Changing a nanobody's grip on a RelE/ParE family toxin, one design at a time

The target here was a RelE/ParE family toxin from Alcanivorax sp. S71-1-4, the toxin half of a type II toxin-antitoxin system, and the binder was a nanobody of 122 residues. Both chains were numbered sequentially from their first residue, so the nanobody numbers are not those of a standard antibody scheme.

Target sequence: MAFYKLTEEAAEDLASIYYFGVVNFGSTLADTYVDGLEKRFEQIGRAPELYPAIEHVMAGYRLSVYRRHSIYFRLT

Starting binder sequence: QVQLVESGGGLVQAGGSLRLSCAASGRSIYIVFNGWFRQAPGKERDIVAAIRGRKPKTYYADSVKGRFTISRDNAKNTVYLQMNSLKPEDTAVYYCNAVTLSPDSRELKRSWGQGTQVTVSS

The predicted pose of the binder on its target:
Amino acid sequence: MAFYKLTEEAAEDLASIYYFGVVNFGSTLADTYVDGLEKRFEQIGRAPELYPAIEHVMAGYRLSVYRRHSIYFRLT
Amino acid sequence: QVQLVESGGGLVQAGGSLRLSCAASGRSIYIVFNGWFRQAPGKERDIVAAIRGRKPKTYYADSVKGRFTISRDNAKNTVYLQMNSLKPEDTAVYYCNAVTLSPDSRELKRSWGQGTQVTVSS
């Protein structure tokens, strides 16, 4: 099973997405969306090379797009 | 483990005010967001207000905008809900919530207080 870690800034962004979703769409849809994001984080951890590098924009980083949000990550 | 303790609920007449407090305690906690939710009998628990832990940004339900104010004292690890111009429809059990980052930095966890009753009489 692959591992990943969230930065404090990413955790704040994820929590902001959650509360925005709760306010605008209700708890059920917000929970579902965040669960989907967390599943994407696991997919990234297992096979990070499946996602395009963005060296020109952010050296050492890759990008995964989940619905309306961009996930920027790096291998450690 | 984060423990949340609400206080400040009670009985108040319509038009009155109350201030709810929610004190957080626990080891090695990183609180990303705090929220207040409420649940009236026979209804689902609904959001009232939320506040970001590091960069101040607040969220309010439409039904409480202009009347309720959420705030946070980072030194005391305490979040407050100032409730003004209270109406009978504000009657509910109010729950404090905290969203924390897990110790291994993998997952957000949500913690809830025991609830405090607010009753607004006409």

The structures, and every verdict on binding, came from a computational model judging predicted interfaces; nothing was measured in a laboratory.

In the starting model, the nanobody sat on the target's helices and on a loop near its N-terminus. Two features of that surface matter. One is a patch of aromatic and small residues, including Ala11, Leu14, Ala15, Ser16 and Tyr19. The other is a run of acids: Glu8, Glu9, Glu12 and Asp13, with Asp31 further along. From the binder's CDR1, Phe33 packed on target Ala15, Ser16 and Tyr19. From CDR2, Arg52 and Arg54 formed salt bridges with the acids. From CDR3, Leu108 packed on target Ala11 and Leu14, Arg110 paired with target Asp31, and Ser105 shared a backbone hydrogen bond with target Leu6. Each design below was compared with the working design, meaning the best one so far.

The first design carried R106T, in CDR3. Versus the starting binder, it was predicted to bind better, and it became the working design. Arg106 had made only slight contact with target Tyr4 and Leu6. Thr106 packed on target Ala2, and its backbone hydrogen-bonded to target Tyr4. Elsewhere, binder Tyr30 and Arg54 gained contacts with target Glu12, while Tyr59 lost its packing on target Val23. A smaller, uncharged side chain probably suited this loop-to-loop contact better than a long, charged one.

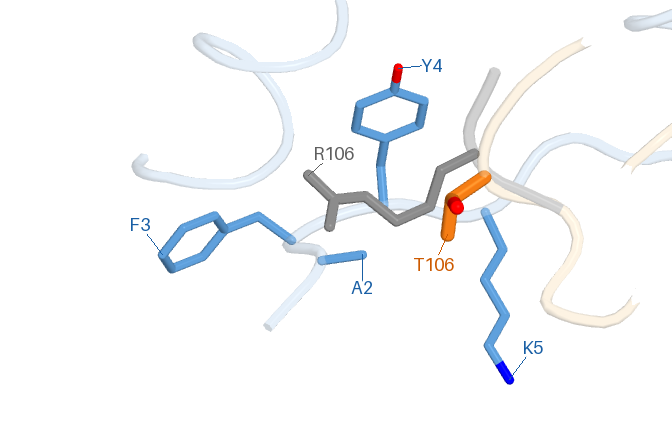
Close-up of R106T, with the old side chain in gray, the new one in orange and target residues Ala2, Phe3, Tyr4 and Lys5 in blue. Only one of the repeated predictions is pictured each time, with dashes for its possible hydrogen bonds; the text follows the consensus of the predictions, so the two can differ.

Next door in CDR3 came S105P. The model flagged a possible loss of affinity, so the working design stayed as it was. Ser105 had packed on target Lys5 and shared a backbone-to-backbone hydrogen bond with target Leu6. The model could not place Pro105 reliably, so its contacts are unknown. Proline is rigid and limits backbone hydrogen bonding, which may be why it fitted poorly here.

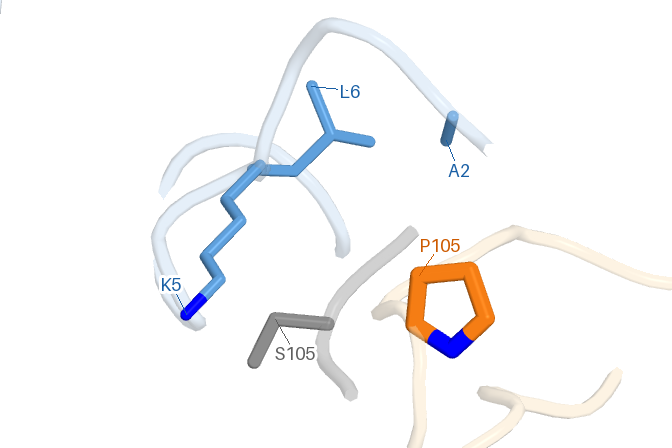
Close-up of S105P, with target residues Ala2, Lys5 and Leu6.

Then the same kind of change was made one residue along, T106P. The model's output was impaired binding to the target, and Thr106 was kept. That threonine had packed on target Ala2 and used its backbone to hydrogen-bond to target Tyr4. The position of Pro106 was again uncertain, but the same limitation of proline could plausibly apply.

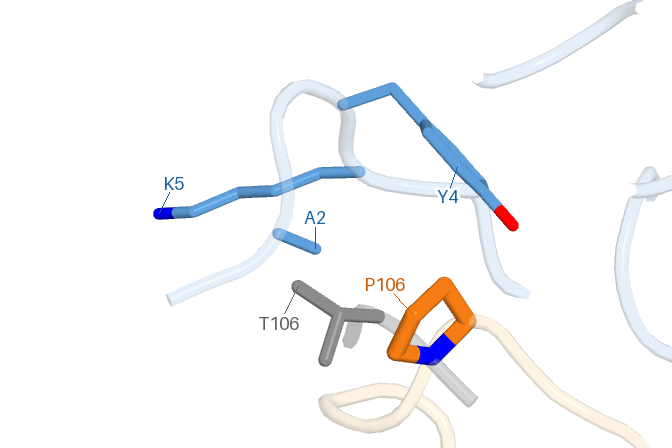
Close-up of T106P, with target residues Ala2, Tyr4 and Lys5.

D104M, also in CDR3, swapped an acid for a nonpolar side chain. Introduced into this binder, it was a predicted setback for binding, and it was not carried forward. Asp104 had only skirted target Lys5, and Met104 had no dependable position in the model. The contacts offer little explanation, though losing a negative charge near a lysine may have played a part.

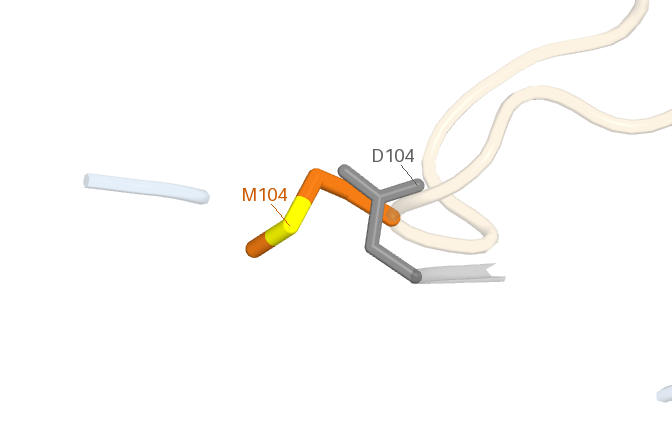
Close-up of D104M, where no target residue is close enough to be drawn.

In CDR1, F33G removed a whole aromatic ring. Predicted binding by this variant far surpassed that of the working design, and it took over that role. Phe33 had packed on target Ala15, Ser16 and Tyr19; Gly33 kept only a faint contact with Tyr19. Around it, though, binder Val32 gained packing on target Ala15, the backbone of Gly35 hydrogen-bonded to target Tyr19, and Phe37 moved its packing from target Tyr19 to Val22. Tyr30 and Leu101 each lost a contact with a target glutamate. One reading is that removing the bulk let the neighbors settle closer.

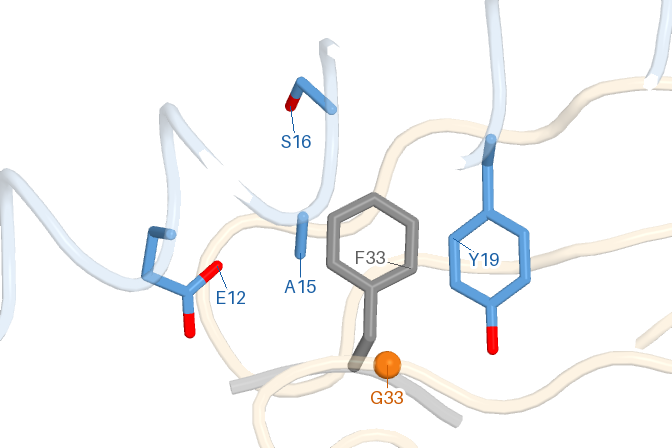
Close-up of F33G, with target residues Glu12, Ala15, Ser16 and Tyr19.

The smallest possible step back was G33A, which adds a single methyl group. Versus the working design, it was predicted to bind far worse, and Gly33 stayed. Ala33 did pack on target Tyr19, and binder Phe37 packed there too. In exchange, Val32 lost its packing on target Ala15, Tyr59 its hydrogen bond to target Ser16, and Ser105 its packing on target Lys5. Even a small side chain seems to have disturbed the surroundings.

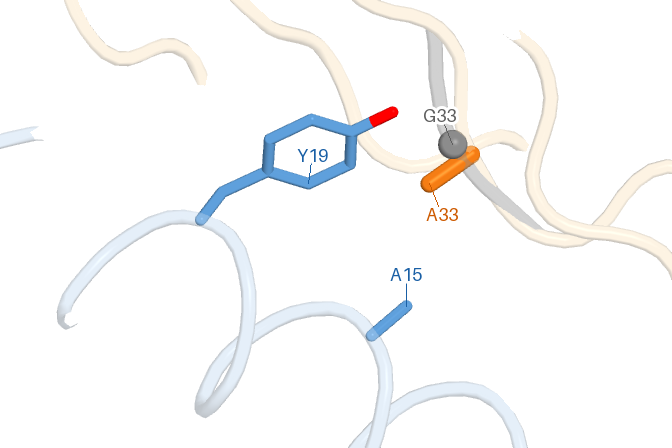
Close-up of G33A, with target residues Ala15 and Tyr19.

Two changes then came together: G35W in CDR1 and N97Y in CDR3. The model flagged a possible large loss of affinity, and neither change was kept. The backbone of Gly35 and the residue Asn97 had each hydrogen-bonded to target Tyr19. Neither new aromatic residue was placed with confidence. Crowding is a fair suspicion, but this design cannot say which change did the harm.

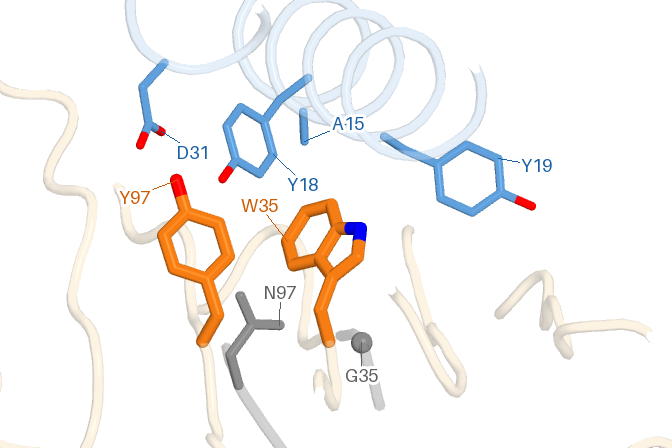
Close-up of G35W and N97Y, with target residues Ala15, Tyr18, Tyr19 and Asp31.

Another pair put glutamines into CDR3: T106Q and L108Q. The model's output was impaired binding to the target, and the working design stood. Gln106 packed on target Lys5 and formed a backbone pair with Leu6, but the backbone bond to target Tyr4 was gone. Leu108 had packed on target Ala11, Leu14 and Ala15, with a backbone hydrogen bond to Glu38. Gln108 kept the Leu14 packing, and its side chain hydrogen-bonded to the backbone of Ala11. Ser105 lost its contacts with target Lys5 and Leu6. A polar side chain facing a largely nonpolar patch may have contributed, though the two changes cannot be separated.

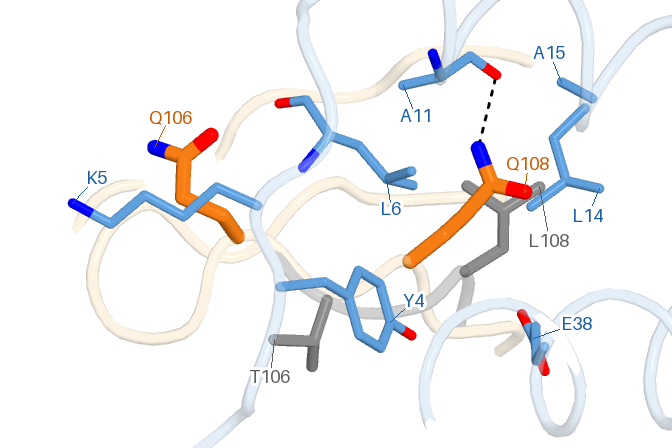
Close-up of L108Q and T106Q, with target residues Tyr4, Lys5, Leu6, Ala11, Leu14, Ala15 and Glu38.

Position 33 came up again with G33Y. Introduced into this binder, it was a predicted setback, and glycine remained. Tyr33 made plenty of contacts of its own, packing on target Ala15, Ser16 and Tyr19 and hydrogen-bonding to Ser16. But binder Arg52 lost its hold on target Ser16, and the backbone of Arg54 lost its hydrogen bond to Glu12. The large ring probably displaced its neighbors. Size alone does not settle this position, since the smaller alanine was predicted to fall further.

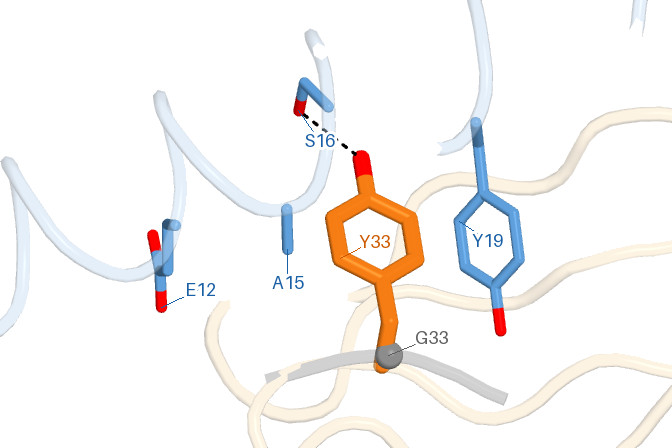
Close-up of G33Y, with target residues Glu12, Ala15, Ser16 and Tyr19.

K55H, in CDR2, faced the target's acids. Predicted binding by this variant resembled that of the working design, which was left unchanged. Lys55 had formed a salt bridge with target Glu9, while His55 merely grazed Glu12. That salt bridge apparently counted for little in the prediction.

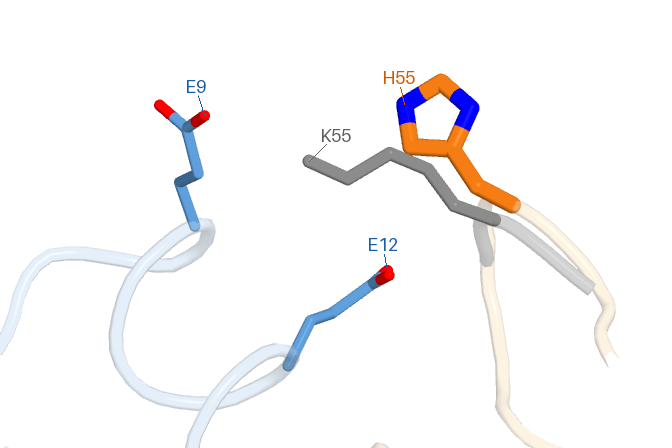
Close-up of K55H, with target residues Glu9 and Glu12.

Next, R52M in CDR2 was combined with R110K in CDR3. Versus the working design, the pair was predicted to bind better, and both changes were carried forward. Arg52 had packed on and hydrogen-bonded to target Ser16; Met52 packed on Glu12, Ala15, Ser16 and Tyr19. Lys110 kept what Arg110 had, packing on target Tyr18 and a salt bridge with Asp31. Binder Lys55 also gained a salt bridge with target Asp13. The broader nonpolar contact at position 52 is a likely contributor, but the changes were never tested apart.

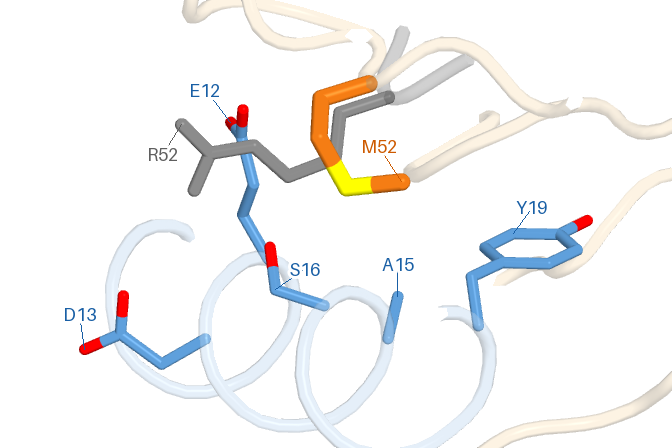
Close-up of R52M, with target residues Glu12, Asp13, Ala15, Ser16 and Tyr19.

G35R put a long, charged side chain where CDR1 had none. The model flagged a possible large loss of affinity, and Gly35 was retained. On paper, Arg35 looked busy: it packed on and hydrogen-bonded to target Tyr18 and formed a salt bridge with Asp31. Yet the whole pose shifted, and the backbone bond from position 35 to target Tyr19 disappeared. Tyr30, Val32 and Phe37 each lost a contact as well. The new side chain was probably too big for the original arrangement.

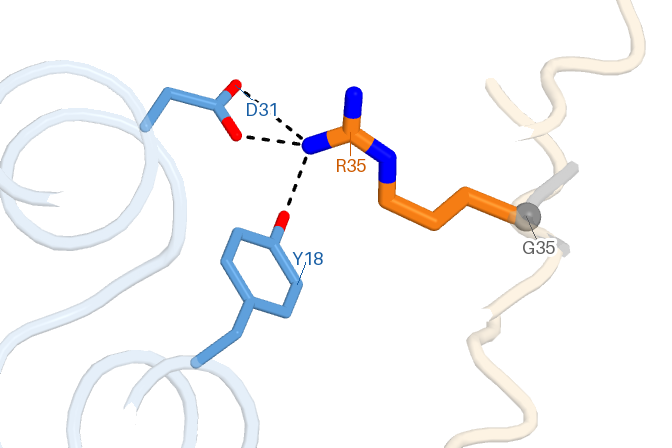
Close-up of G35R, with the old binder laid onto the new pose and target residues Tyr18 and Asp31 drawn.

R54K in CDR2 and S105G in CDR3 were made together. The model's output was impaired binding to the target, and neither was adopted. Lys54 kept the salt bridge with target Glu8 but lost the packing on Glu12 and the backbone hydrogen bond to it. Gly105 kept the backbone pair with target Leu6 but lost the packing on Lys5. Both new side chains offer less to pack with, which may be the common thread, but the blame cannot be divided.

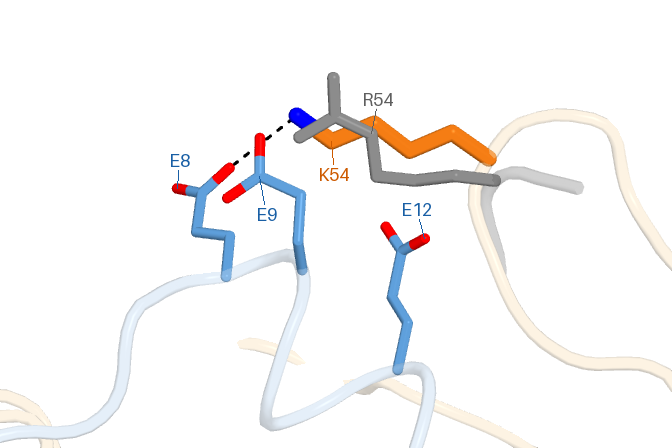
Close-up of R54K, with target residues Glu8, Glu9 and Glu12.

L108K placed a charge in the middle of CDR3's nonpolar contact. Introduced into this binder, it was a severe predicted setback, and Leu108 stayed. The leucine had packed on target Ala11, Leu14 and Ala15, with its backbone hydrogen-bonded to Glu38. Lys108 held no lasting contact with the target, and Ser105 lost its contacts with target Lys5 and Leu6. A charged side chain is a poor match for that patch.

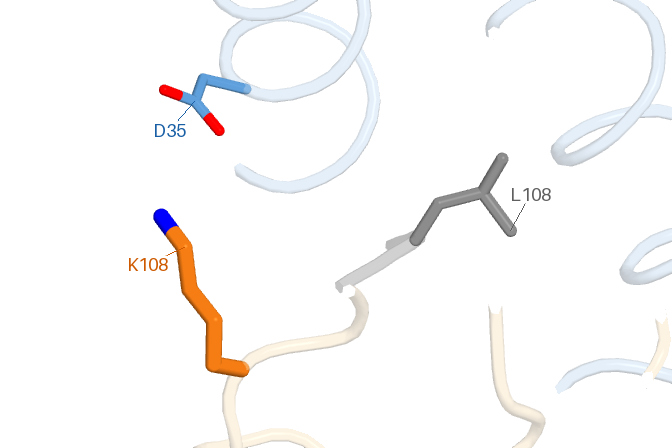
Close-up of L108K, with the old binder laid onto the new pose and target residue Asp35 drawn.

K55R returned to the acidic side. Predicted binding by this variant resembled that of the working design, so lysine was kept. Lys55 had formed a salt bridge with target Asp13; Arg55 formed them with Glu9, Glu12 and Asp13. Arg54 lost its packing on Glu12. The extra charge pairs brought no predicted benefit, and the contacts do not show clearly why.

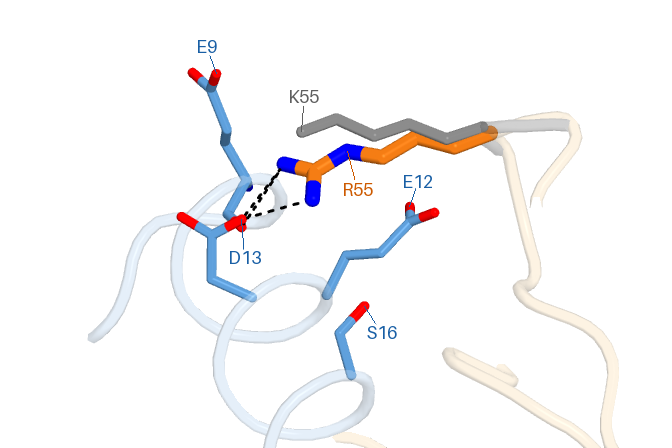
Close-up of K55R, with target residues Glu9, Glu12, Asp13 and Ser16.

G35F in CDR1 came with E107D in CDR3. Versus the working design, the pair was predicted to bind far worse, and it was set aside. Phe35 packed on target Tyr18 and Tyr19, but the backbone bond to Tyr19 was lost, as was the one from binder Asn97. Asp107, like Glu107 before it, sat close to the like-charged target Glu38. Bulk at position 35 is a reasonable suspect, though not an isolated one.

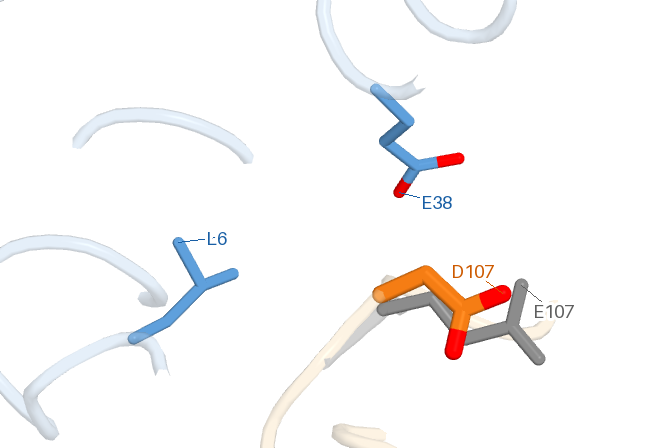
Close-up of E107D, with target residues Leu6 and Glu38.

The overall best was therefore the design carrying R106T, F33G, R52M and R110K. It was predicted to bind far better than the starting binder, with moderate confidence in its modelled interface.

Final binder sequence: QVQLVESGGGLVQAGGSLRLSCAASGRSIYIVGNGWFRQAPGKERDIVAAIMGRKPKTYYADSVKGRFTISRDNAKNTVYLQMNSLKPEDTAVYYCNAVTLSPDSTELKKSWGQGTQVTVSS

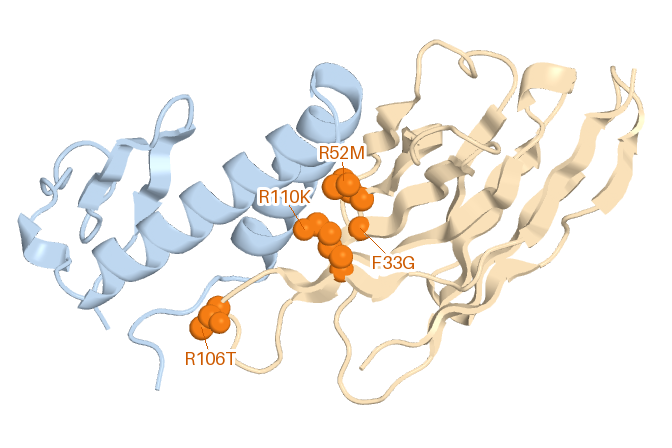
The whole final complex, with the target in pale blue, the binder in pale orange and the side chains that differ from the start as orange spheres.

So what does this target want from a binder, as far as the predictions go? In CDR1, they favor glycine at 33, where phenylalanine, alanine and tyrosine all fared worse. They also favor glycine at 35: arginine alone was heavily penalized, and tryptophan and phenylalanine fared badly in paired designs. In CDR3, they favor a nonpolar side chain at 108, facing target Ala11, Leu14 and Ala15. Lysine was clearly disfavored there, and glutamine was doubtful because it came with a second change. Positions 105 and 106 seem to want small residues whose backbones can bond to the target's N-terminal loop, and proline is best avoided at both. Methionine at 52 and lysine at 110 are favored as a pair, one packing broadly and the other keeping a positive charge near target Asp31. Position 55 appears tolerant, so more charge there is not an obvious route to improvement. The broader lesson is that a new side chain can make many contacts and still be predicted to weaken binding, if its neighbors lose theirs.